# Designing a minibinder for a Myxococcus Mrr domain

How can a small protein grip a surface that is part grease and part charge? The site on this restriction endonuclease type IV Mrr domain-containing protein, from Myxococcus virescens, is mostly helical, with leucines, alanines and a phenylalanine set among charged side chains. A 64-residue minibinder must cover the nonpolar groups while leaving the polar ones with partners or water.

Target sequence: MKAHHDLLVELHALLQKNGWTHINEGPGAIVLWAHSPGGGPRVIFEAKTLGRHEVHQTRAALAQLFEYRHEHGSKEDELCLVVNRRLSNKRERLLAALGISVIWHDGLRFSTSHGASKTWLTKIVGAR

Starting binder: MSYKEAVLKIFDENLDKIDAENAKAGTIKTSEGEGRAITYRDEETGKKKAIVFVKDKVFVIELS

The predicted pose of the binder on its target:
């Protein structure tokens, strides 16, 4: 079981290696935000280590992402949940409907269930 | 109530009712200005609803 700090360390290194800029921890409770390469959007990432209470943990993370974008971001910012294992298909579809992308780290690399539907996601999933 | 608490309350009350296949994100004009909306069908009632985010407020409206 990896703490969300380990997810953030891995994500930070990957983003830096892959041309993301302005990689920062924001004020408050957000985990990480960065500007995607090629003039792409700013993305706000929240990391969560899923345990027995996946539903509650997911809702809390969603509220945190919405809060940060509201208080410190802009309406154009992308929201991304970063987890330590794949969520259920139902949960992932719900997050997508809310405008939230999801990636997970399986111990080797980041993945998403939706493929490369967004350009900036291709700069994360499958990379080392 | 903080904004985070308000959002969490709305999510706790409504997310299980959202038919994700019919949910759409978009914008909506309100009396307080332009806001963000997630339009969906409520699986319990069959009615069209939206979760609306405008200024410091979040609330649910019925569309039909």
């Amino acid at each position: 079981m990896k703490a969300h700090h380990d997810l953030l360390v891995e994500l930070h290194a990957l983003l830096q290696k892959n041309g993301w800029t302005h990689i920062n921890e924001g004020p408050g409770a957000i985990v990480l935000w960065a500007h995607s390469p090629g003039g792409g959007p700013r993305v706000i990432f929240e990391a969560k280590t899923l345990g027995r209470h996946e539903v509650h943990q997911t809702r809390a993370a969603l509220a945190q992402l919405f809060e940060y974008r509201h208080e410190h971001g802009s309406k154009e910012d992308e929201l991304c949940l970063v987890v330590n294992r794949r969520l259920s298909n139902k949960r992932e579809r719900l997050l997508a409907a809310l405008g939230i992308s999801v990636i997970w780290h399986d111990g080797l690399r980041f993945s998403t269930s939706h493929g490369a539907s967004k350009t900036w996601l291709t700069k994360i999933v499958g990379a080392r | 109530m903080s904004y985070k608490e308000a959002v969490l309350k709305i999510f706790d009350e409504n997310l299980d009712k959202i038919d994700a296949e019919n949910a759409k994100a978009g914008t909506i004009k309100t009396s307080e200005g332009e806001g963000r909306a997630i339009t969906y069908r409520d699986e319990e009632t069959g009615k069209k609803k939206a979760i609306v985010f405008v200024k410091d407020k979040v609330f649910v409206i019925e569309l039909s």

All structures and effects on binding here come from computation, not experiment. Each step changes the reference, meaning the best design so far, and is compared with it.

## The binder's first helix and its neighbors

Problem: Binder Tyr3 rests against target Glu67 and His70, binder Phe53 meets target Phe66, and binder Asp56 grazes His70. Is a variant with Y3N, F53R and D56S worth synthesizing for tighter binding?

Solution: No, it is predicted to bind far worse, and no reliable complex emerges. Removing two aromatic rings probably costs packing, although the three changes cannot be judged separately.

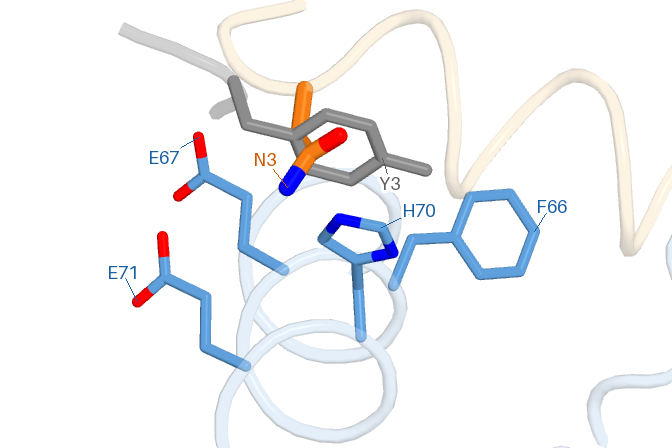
Y3N near target Phe66, Glu67, His70 and Glu71, with the old side chain gray, the new one orange and target residues blue. These views use one predicted model apiece and draw its polar contacts as dashes; the discussion ignores those that don't recur across predictions.

Problem: Binder Lys4, next to Tyr3, lies along target Ala63, Gln64 and Glu67 and hydrogen-bonds to Gln64. Could Y3W with K4T weaken the interaction?

Solution: Yes, the model predicts severe weakening and finds no dependable placement. Threonine lacks lysine's reach and charge, and tryptophan may be too bulky beside target His70.

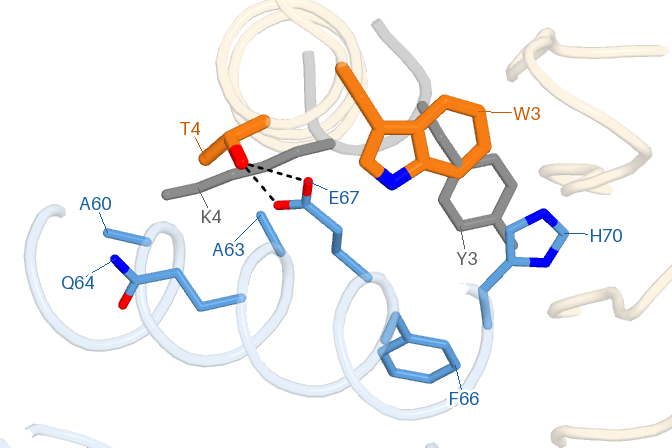
K4T and Y3W beside target Ala63, Gln64, Glu67 and His70.

## Around the target's leucines

Problem: Binder Leu15 touches target Leu94 and Leu98, and Ile38, on the binder's second strand, also touches Leu98. Would L15Y with I38V compromise the hold?

Solution: Yes, the predicted hold is much poorer, with no trustworthy pose. Tyrosine brings a large ring and a hydroxyl to an aliphatic patch, which may suit it badly. Valine's share is unknown.

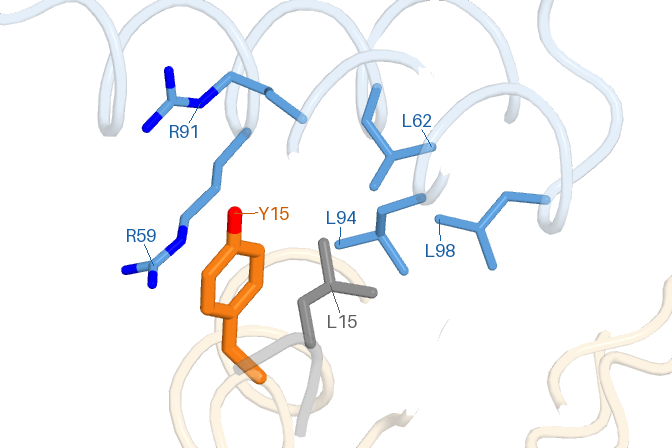
L15Y among target Arg59, Leu62, Leu94 and Leu98.

Problem: Binder Arg36 hydrogen-bonds to the backbone of target Lys75 and sits close to target Arg69, while binder Ile38 contacts Leu98. Imagine a version with R36I and I38T. How would its affinity compare?

Solution: Its predicted affinity is higher, and it becomes the reference. Ile36 lies against target Lys75. Thr38 touches target Ala97 and Leu98 and hydrogen-bonds to the Ala97 backbone, and binder Ala25 gains a backbone-to-backbone hydrogen bond with Ala97 too. Relief of repulsion between the arginines and better backbone pairing are both plausible causes.

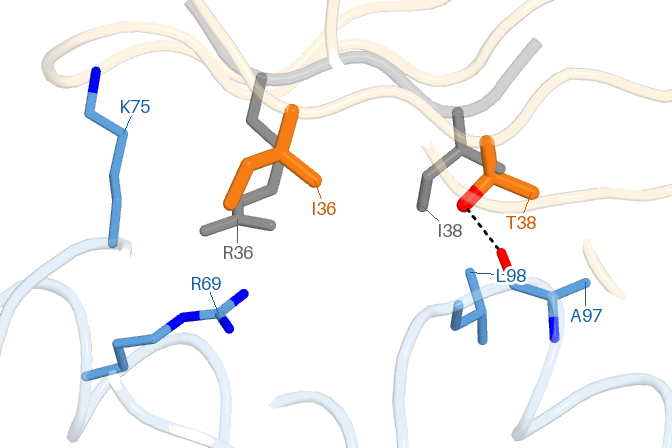
I38T and R36I with target Arg69, Lys75, Ala97 and Leu98.

Problem: Binder Val7 sits on target Ala63, binder Leu15 covers Leu94 and Leu98, and binder Glu34 brushes target Lys75. Is binding lost with V7I, L15Y and E34Q?

Solution: Yes, predicted binding declines steeply, and the binder's position becomes uncertain. A second setback involving L15Y casts suspicion on the tyrosine without isolating it.

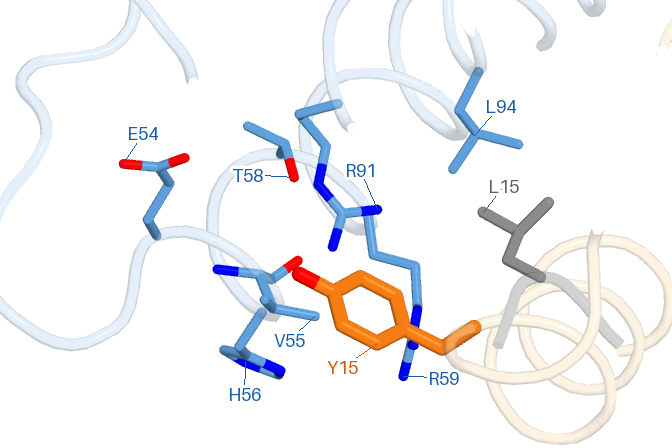
L15Y near target Val55, Arg59, Arg91 and Leu94, with the variant overlaid on the earlier design's pose.

## Across the helix and strands

Problem: In the reference, binder Lys4 lines target Ala63, Gln64 and Glu67, and binder Thr38 bonds to the Ala97 backbone. Is K4N with T38E worth making for a tighter grip?

Solution: No, far weaker binding is expected, and no convincing complex forms. Glutamate would bring charge to target Leu98 and lose the hydroxyl that can donate a hydrogen bond. Asparagine may be too short at position 4.

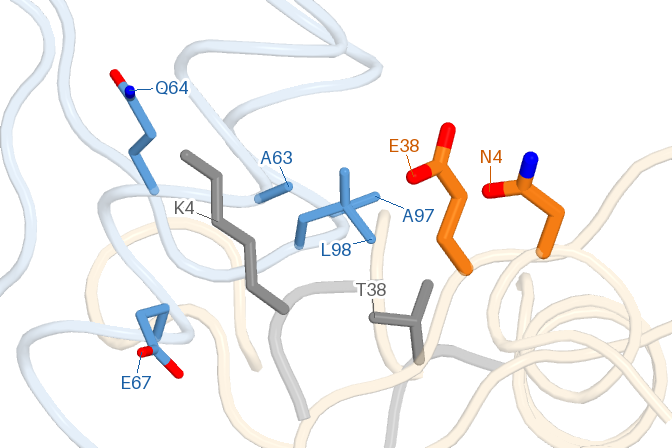
T38E and K4N with target Gln64, Glu67, Ala97 and Leu98, superimposed on the earlier design's pose.

Problem: Binder Ala23 only skims target Ala97, while binder Phe53 leans on Phe66. Could A23S and F53Y weaken the interaction?

Solution: Yes, considerably, according to the prediction, which gives no secure pose. Each change merely adds a hydroxyl. Burying one without a partner could be costly, but the contacts do not explain so large a drop.

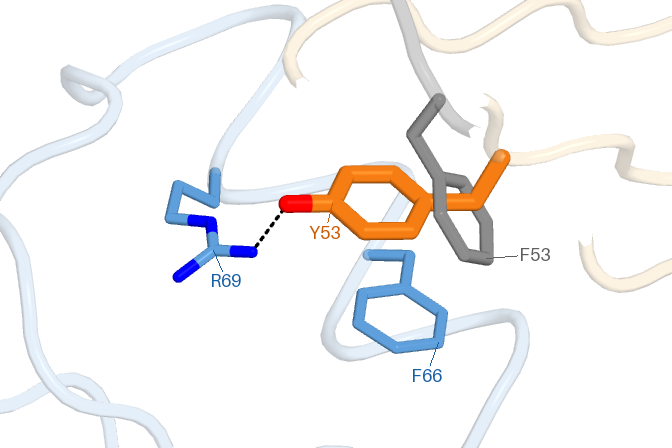
F53Y beside target Phe66 and Arg69.

Problem: Binder Ala25 pairs its backbone with that of target Ala97, and the backbone of binder Lys55 hydrogen-bonds to target His70. Would A25V and K55V compromise the hold?

Solution: Yes, the modelled hold deteriorates badly and the docking is unreliable. Valine retains the backbone groups, but its branching might crowd the close approach or shift the binder's loop.

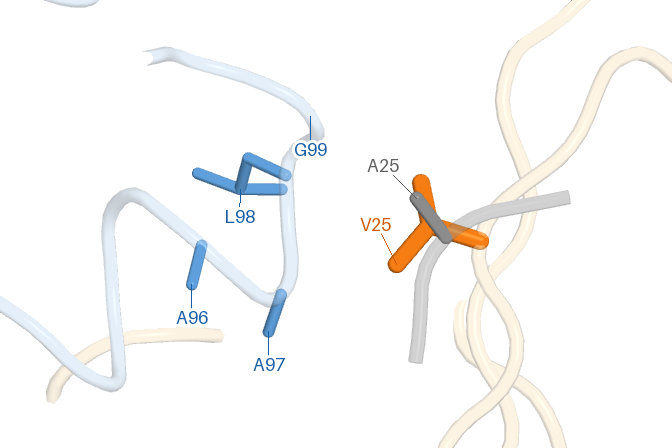
A25V next to target Ala96, Ala97, Leu98 and Gly99.

Problem: Binder Lys4 reaches along target Gln64 and Glu67, and Ala20, in a binder loop, touches target Arg93. Imagine a version with K4N and A20W. How would its affinity compare?

Solution: Predicted affinity is far lower, with no credible binding arrangement. Tryptophan may overfill the space beside Arg93, though K4N, also present in an earlier setback, could be responsible.

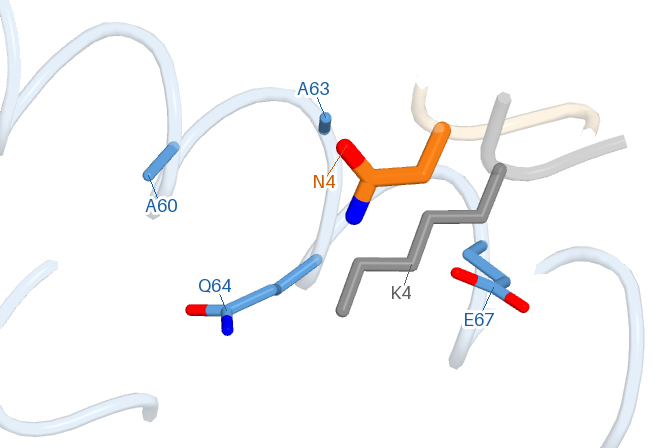
K4N facing target Ala60, Ala63, Gln64 and Glu67.

Problem: Binder Leu15 and Thr38 both contact target Leu98, with Leu15 also on Leu94 and Thr38 on Ala97. Is binding lost with L15Q and T38W?

Solution: Yes, computed binding falls sharply, and the model cannot settle on a pose. Glutamine puts a polar amide against leucines, while tryptophan probably needs more room than threonine leaves.

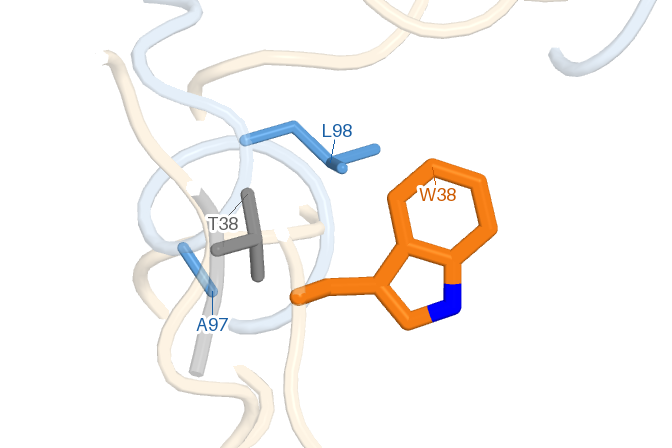
T38W by target Ala97 and Leu98, with the variant placed on the earlier design's pose.

Problem: Binder Ala23 and Lys24 make glancing contact with target Ala97, and binder Phe53 meets Phe66. Is a variant with A23L, K24A and F53M worth synthesizing?

Solution: No, it is expected to bind much worse and has no well-supported pose. Methionine is nonpolar but lacks a flat ring, so shape may matter against Phe66. The two strand changes could also contribute.

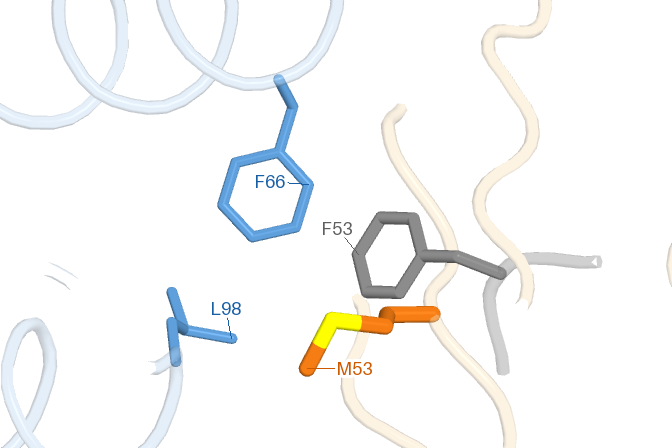
F53M with target Phe66 and Leu98.

Problem: Binder Ala20 touches target Arg93, and binder Ala23 sits at the fringe of Ala97. Could A20T and A23L weaken the interaction?

Solution: Yes, a large loss is predicted, leaving the placement in doubt. Threonine may disturb the loop's shape, or leucine may crowd the target helix. Slight contact need not mean spare room.

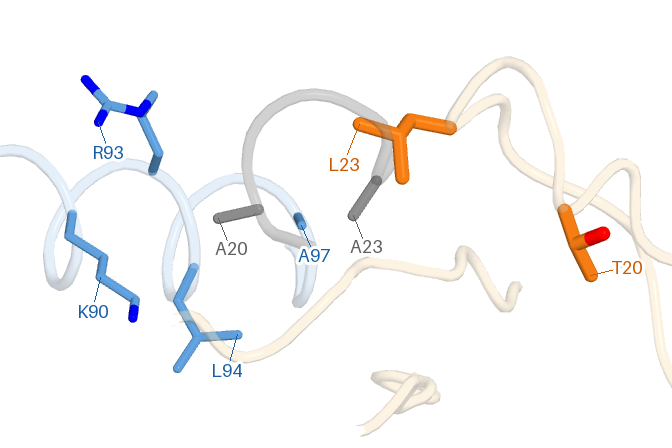
A23L and A20T near target Lys90, Arg93, Leu94 and Ala97, mapped onto the earlier design's pose.

## The faces bearing target Glu67 and Ala97

Problem: Binder Tyr3 and Lys4 share target Glu67, with Tyr3 also touching His70 and Lys4 touching Ala63 and Gln64. Would Y3L and K4Q compromise the hold?

Solution: Yes, the predicted hold is far looser, and no reliable complex is found. The pair gives up a ring beside His70 and a positive charge beside Glu67, and either might matter.

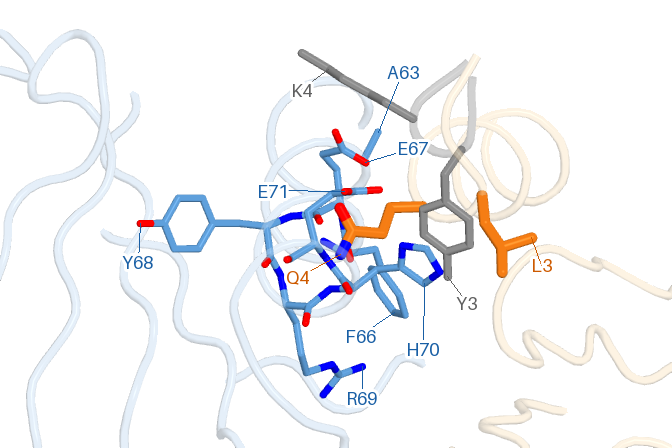
K4Q and Y3L near target Ala63, Glu67 and His70, overlaid on the earlier design's pose.

Problem: Binder Lys4 lies by target Gln64 and Glu67, while binder Glu34 scarcely reaches Lys75. Imagine a version with K4L and E34N. How would its affinity compare?

Solution: The computed affinity is much lower, with an uncertain pose. Leucine offers hydrocarbon for packing, but both changes remove a charge near an opposite one on the target, which may explain the loss.

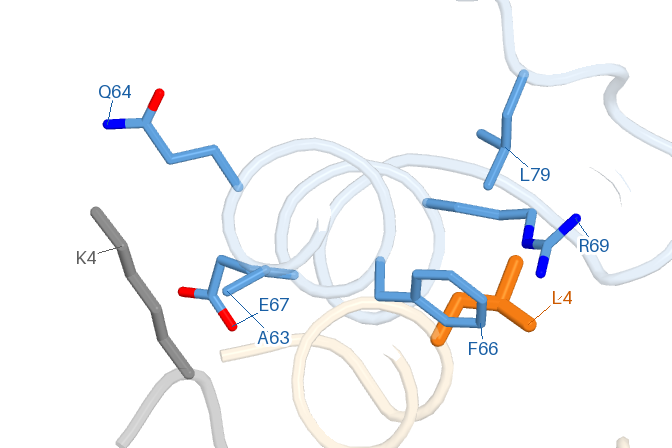
K4L near target Ala63, Gln64 and Glu67, superimposed on the earlier design's pose.

Problem: Binder Val7 contacts target Ala63, binder Leu15 contacts Leu94 and Leu98, and binder Ala25 bonds to the Ala97 backbone. Is binding lost with V7Y, L15D and A25W?

Solution: Yes, predicted binding drops heavily, and no dependable arrangement remains. Two large rings replace small side chains at close contacts, and a charge faces the leucines. Any of these could suffice.

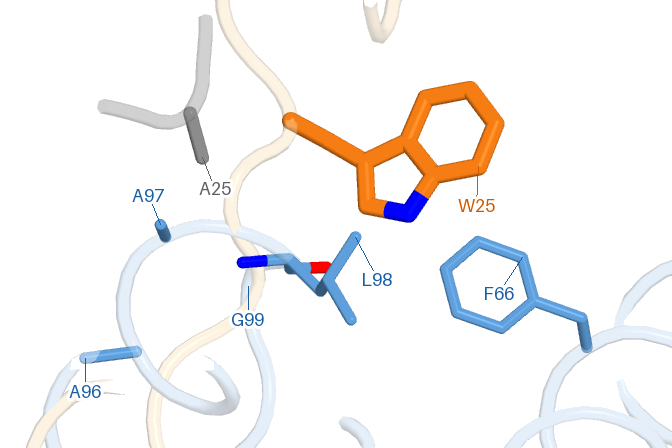
A25W near target Ala96, Ala97, Leu98 and Gly99, with the variant set on the earlier design's pose.

## The charged rim and the aromatic contact

Problem: Binder Lys4 spans target Ala63, Gln64 and Glu67, and binder Glu21 both lies against target Arg93 and forms a salt bridge with it. Is K4R with E21D worth synthesizing for tighter binding?

Solution: Yes, it is predicted to bind better, and it becomes the reference. Arg4 keeps the same three neighbors, and Asp21 keeps the salt bridge while losing the packing. The contacts show no obvious gain. Still, arginine is the only replacement tried at position 4 that stays long and positive, which plausibly suits Glu67.

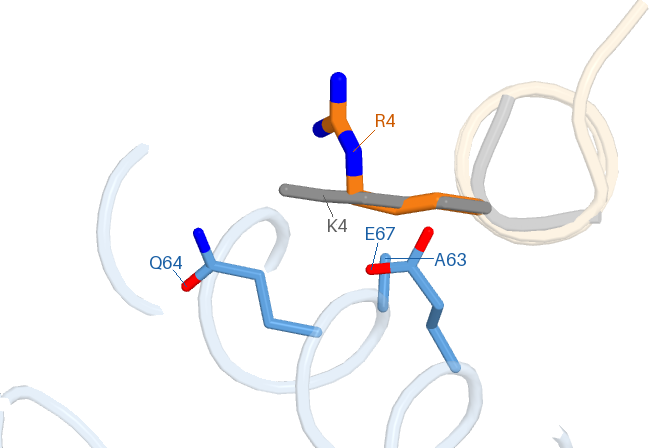
K4R alongside target Ala63, Gln64 and Glu67.

Problem: Binder Asp12 forms a salt bridge with target Arg59, binder Ala20 touches Arg93, and binder Lys48 has no lasting target contact. Could D12N, A20P and K48R weaken the interaction?

Solution: Unlikely; the prediction is that they strengthen it, and all three enter the reference. Asn12 hydrogen-bonds to Arg59 in place of the salt bridge, Pro20 touches target Lys90, Arg93 and Leu94, and Arg48 has no steady contact either. Proline's compact ring may add packing and steady the loop in a way that threonine and tryptophan cannot, though its effect is not isolated.

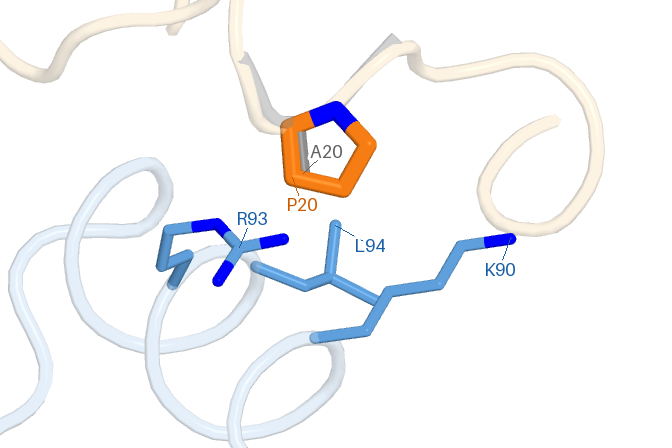
A20P against target Lys90, Arg93 and Leu94.

Problem: Binder Asp16 forms a salt bridge with target Arg59, and binder Phe53 rests on Phe66. Would D16L and F53W compromise the hold?

Solution: Yes, the modelled hold is far weaker, with no convincing pose, so the reference stands. With position 12 already neutral, D16L removes the remaining salt bridge to Arg59. Tryptophan may also fit poorly against Phe66.

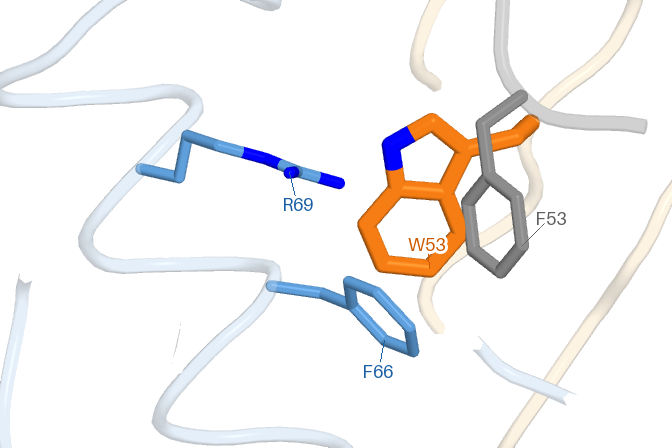
F53W near target Phe66 and Arg69.

## The complete interface

The best design carries K4R, D12N, A20P, E21D, R36I, I38T and K48R. It is predicted to bind far better than the starting binder, with a confidently modelled interface in which Arg4 also forms a salt bridge with target Glu67.

Final binder: MSYREAVLKIFNENLDKIDPDNAKAGTIKTSEGEGIATTYRDEETGKRKAIVFVKDKVFVIELS

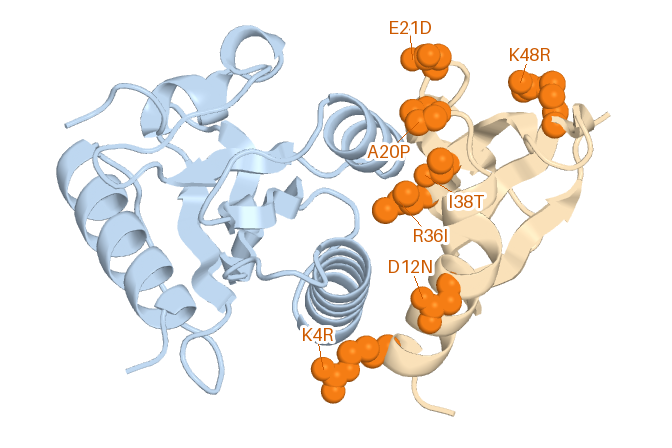
The whole final complex, with the target pale blue, the binder pale orange and side chains that differ from the start as orange spheres.

What does this target want? Every step combines changes, so preferences at single positions are inferences. The predictions favor a closely fitted nonpolar center: binder Val7 and Leu8 on target Ala63, Phe11 on Leu62 and Phe66, Phe53 on Phe66, and Leu15 and Ile18 on Leu94, with Leu15 also covering Leu98. Binder Tyr3 supplies a ring against target Glu67 and His70.

Around that center, they favor a long positive side chain at binder position 4 for target Glu67, acids at 16 and 21 for Arg59 and Arg93, and a hydrogen-bonding partner for Arg59 at 12. Compact proline suits position 20, and uncharged isoleucine suits 36. Alanine at 25 and threonine at 38 meet the backbone of target Ala97.

The predictions argue against polar or aromatic replacements for binder Leu15, against replacing Tyr3 or Phe53, and against removing the charge at position 4. They also discourage large side chains at 7, 20, 23, 25 and 38, and a positive charge close to target Arg69.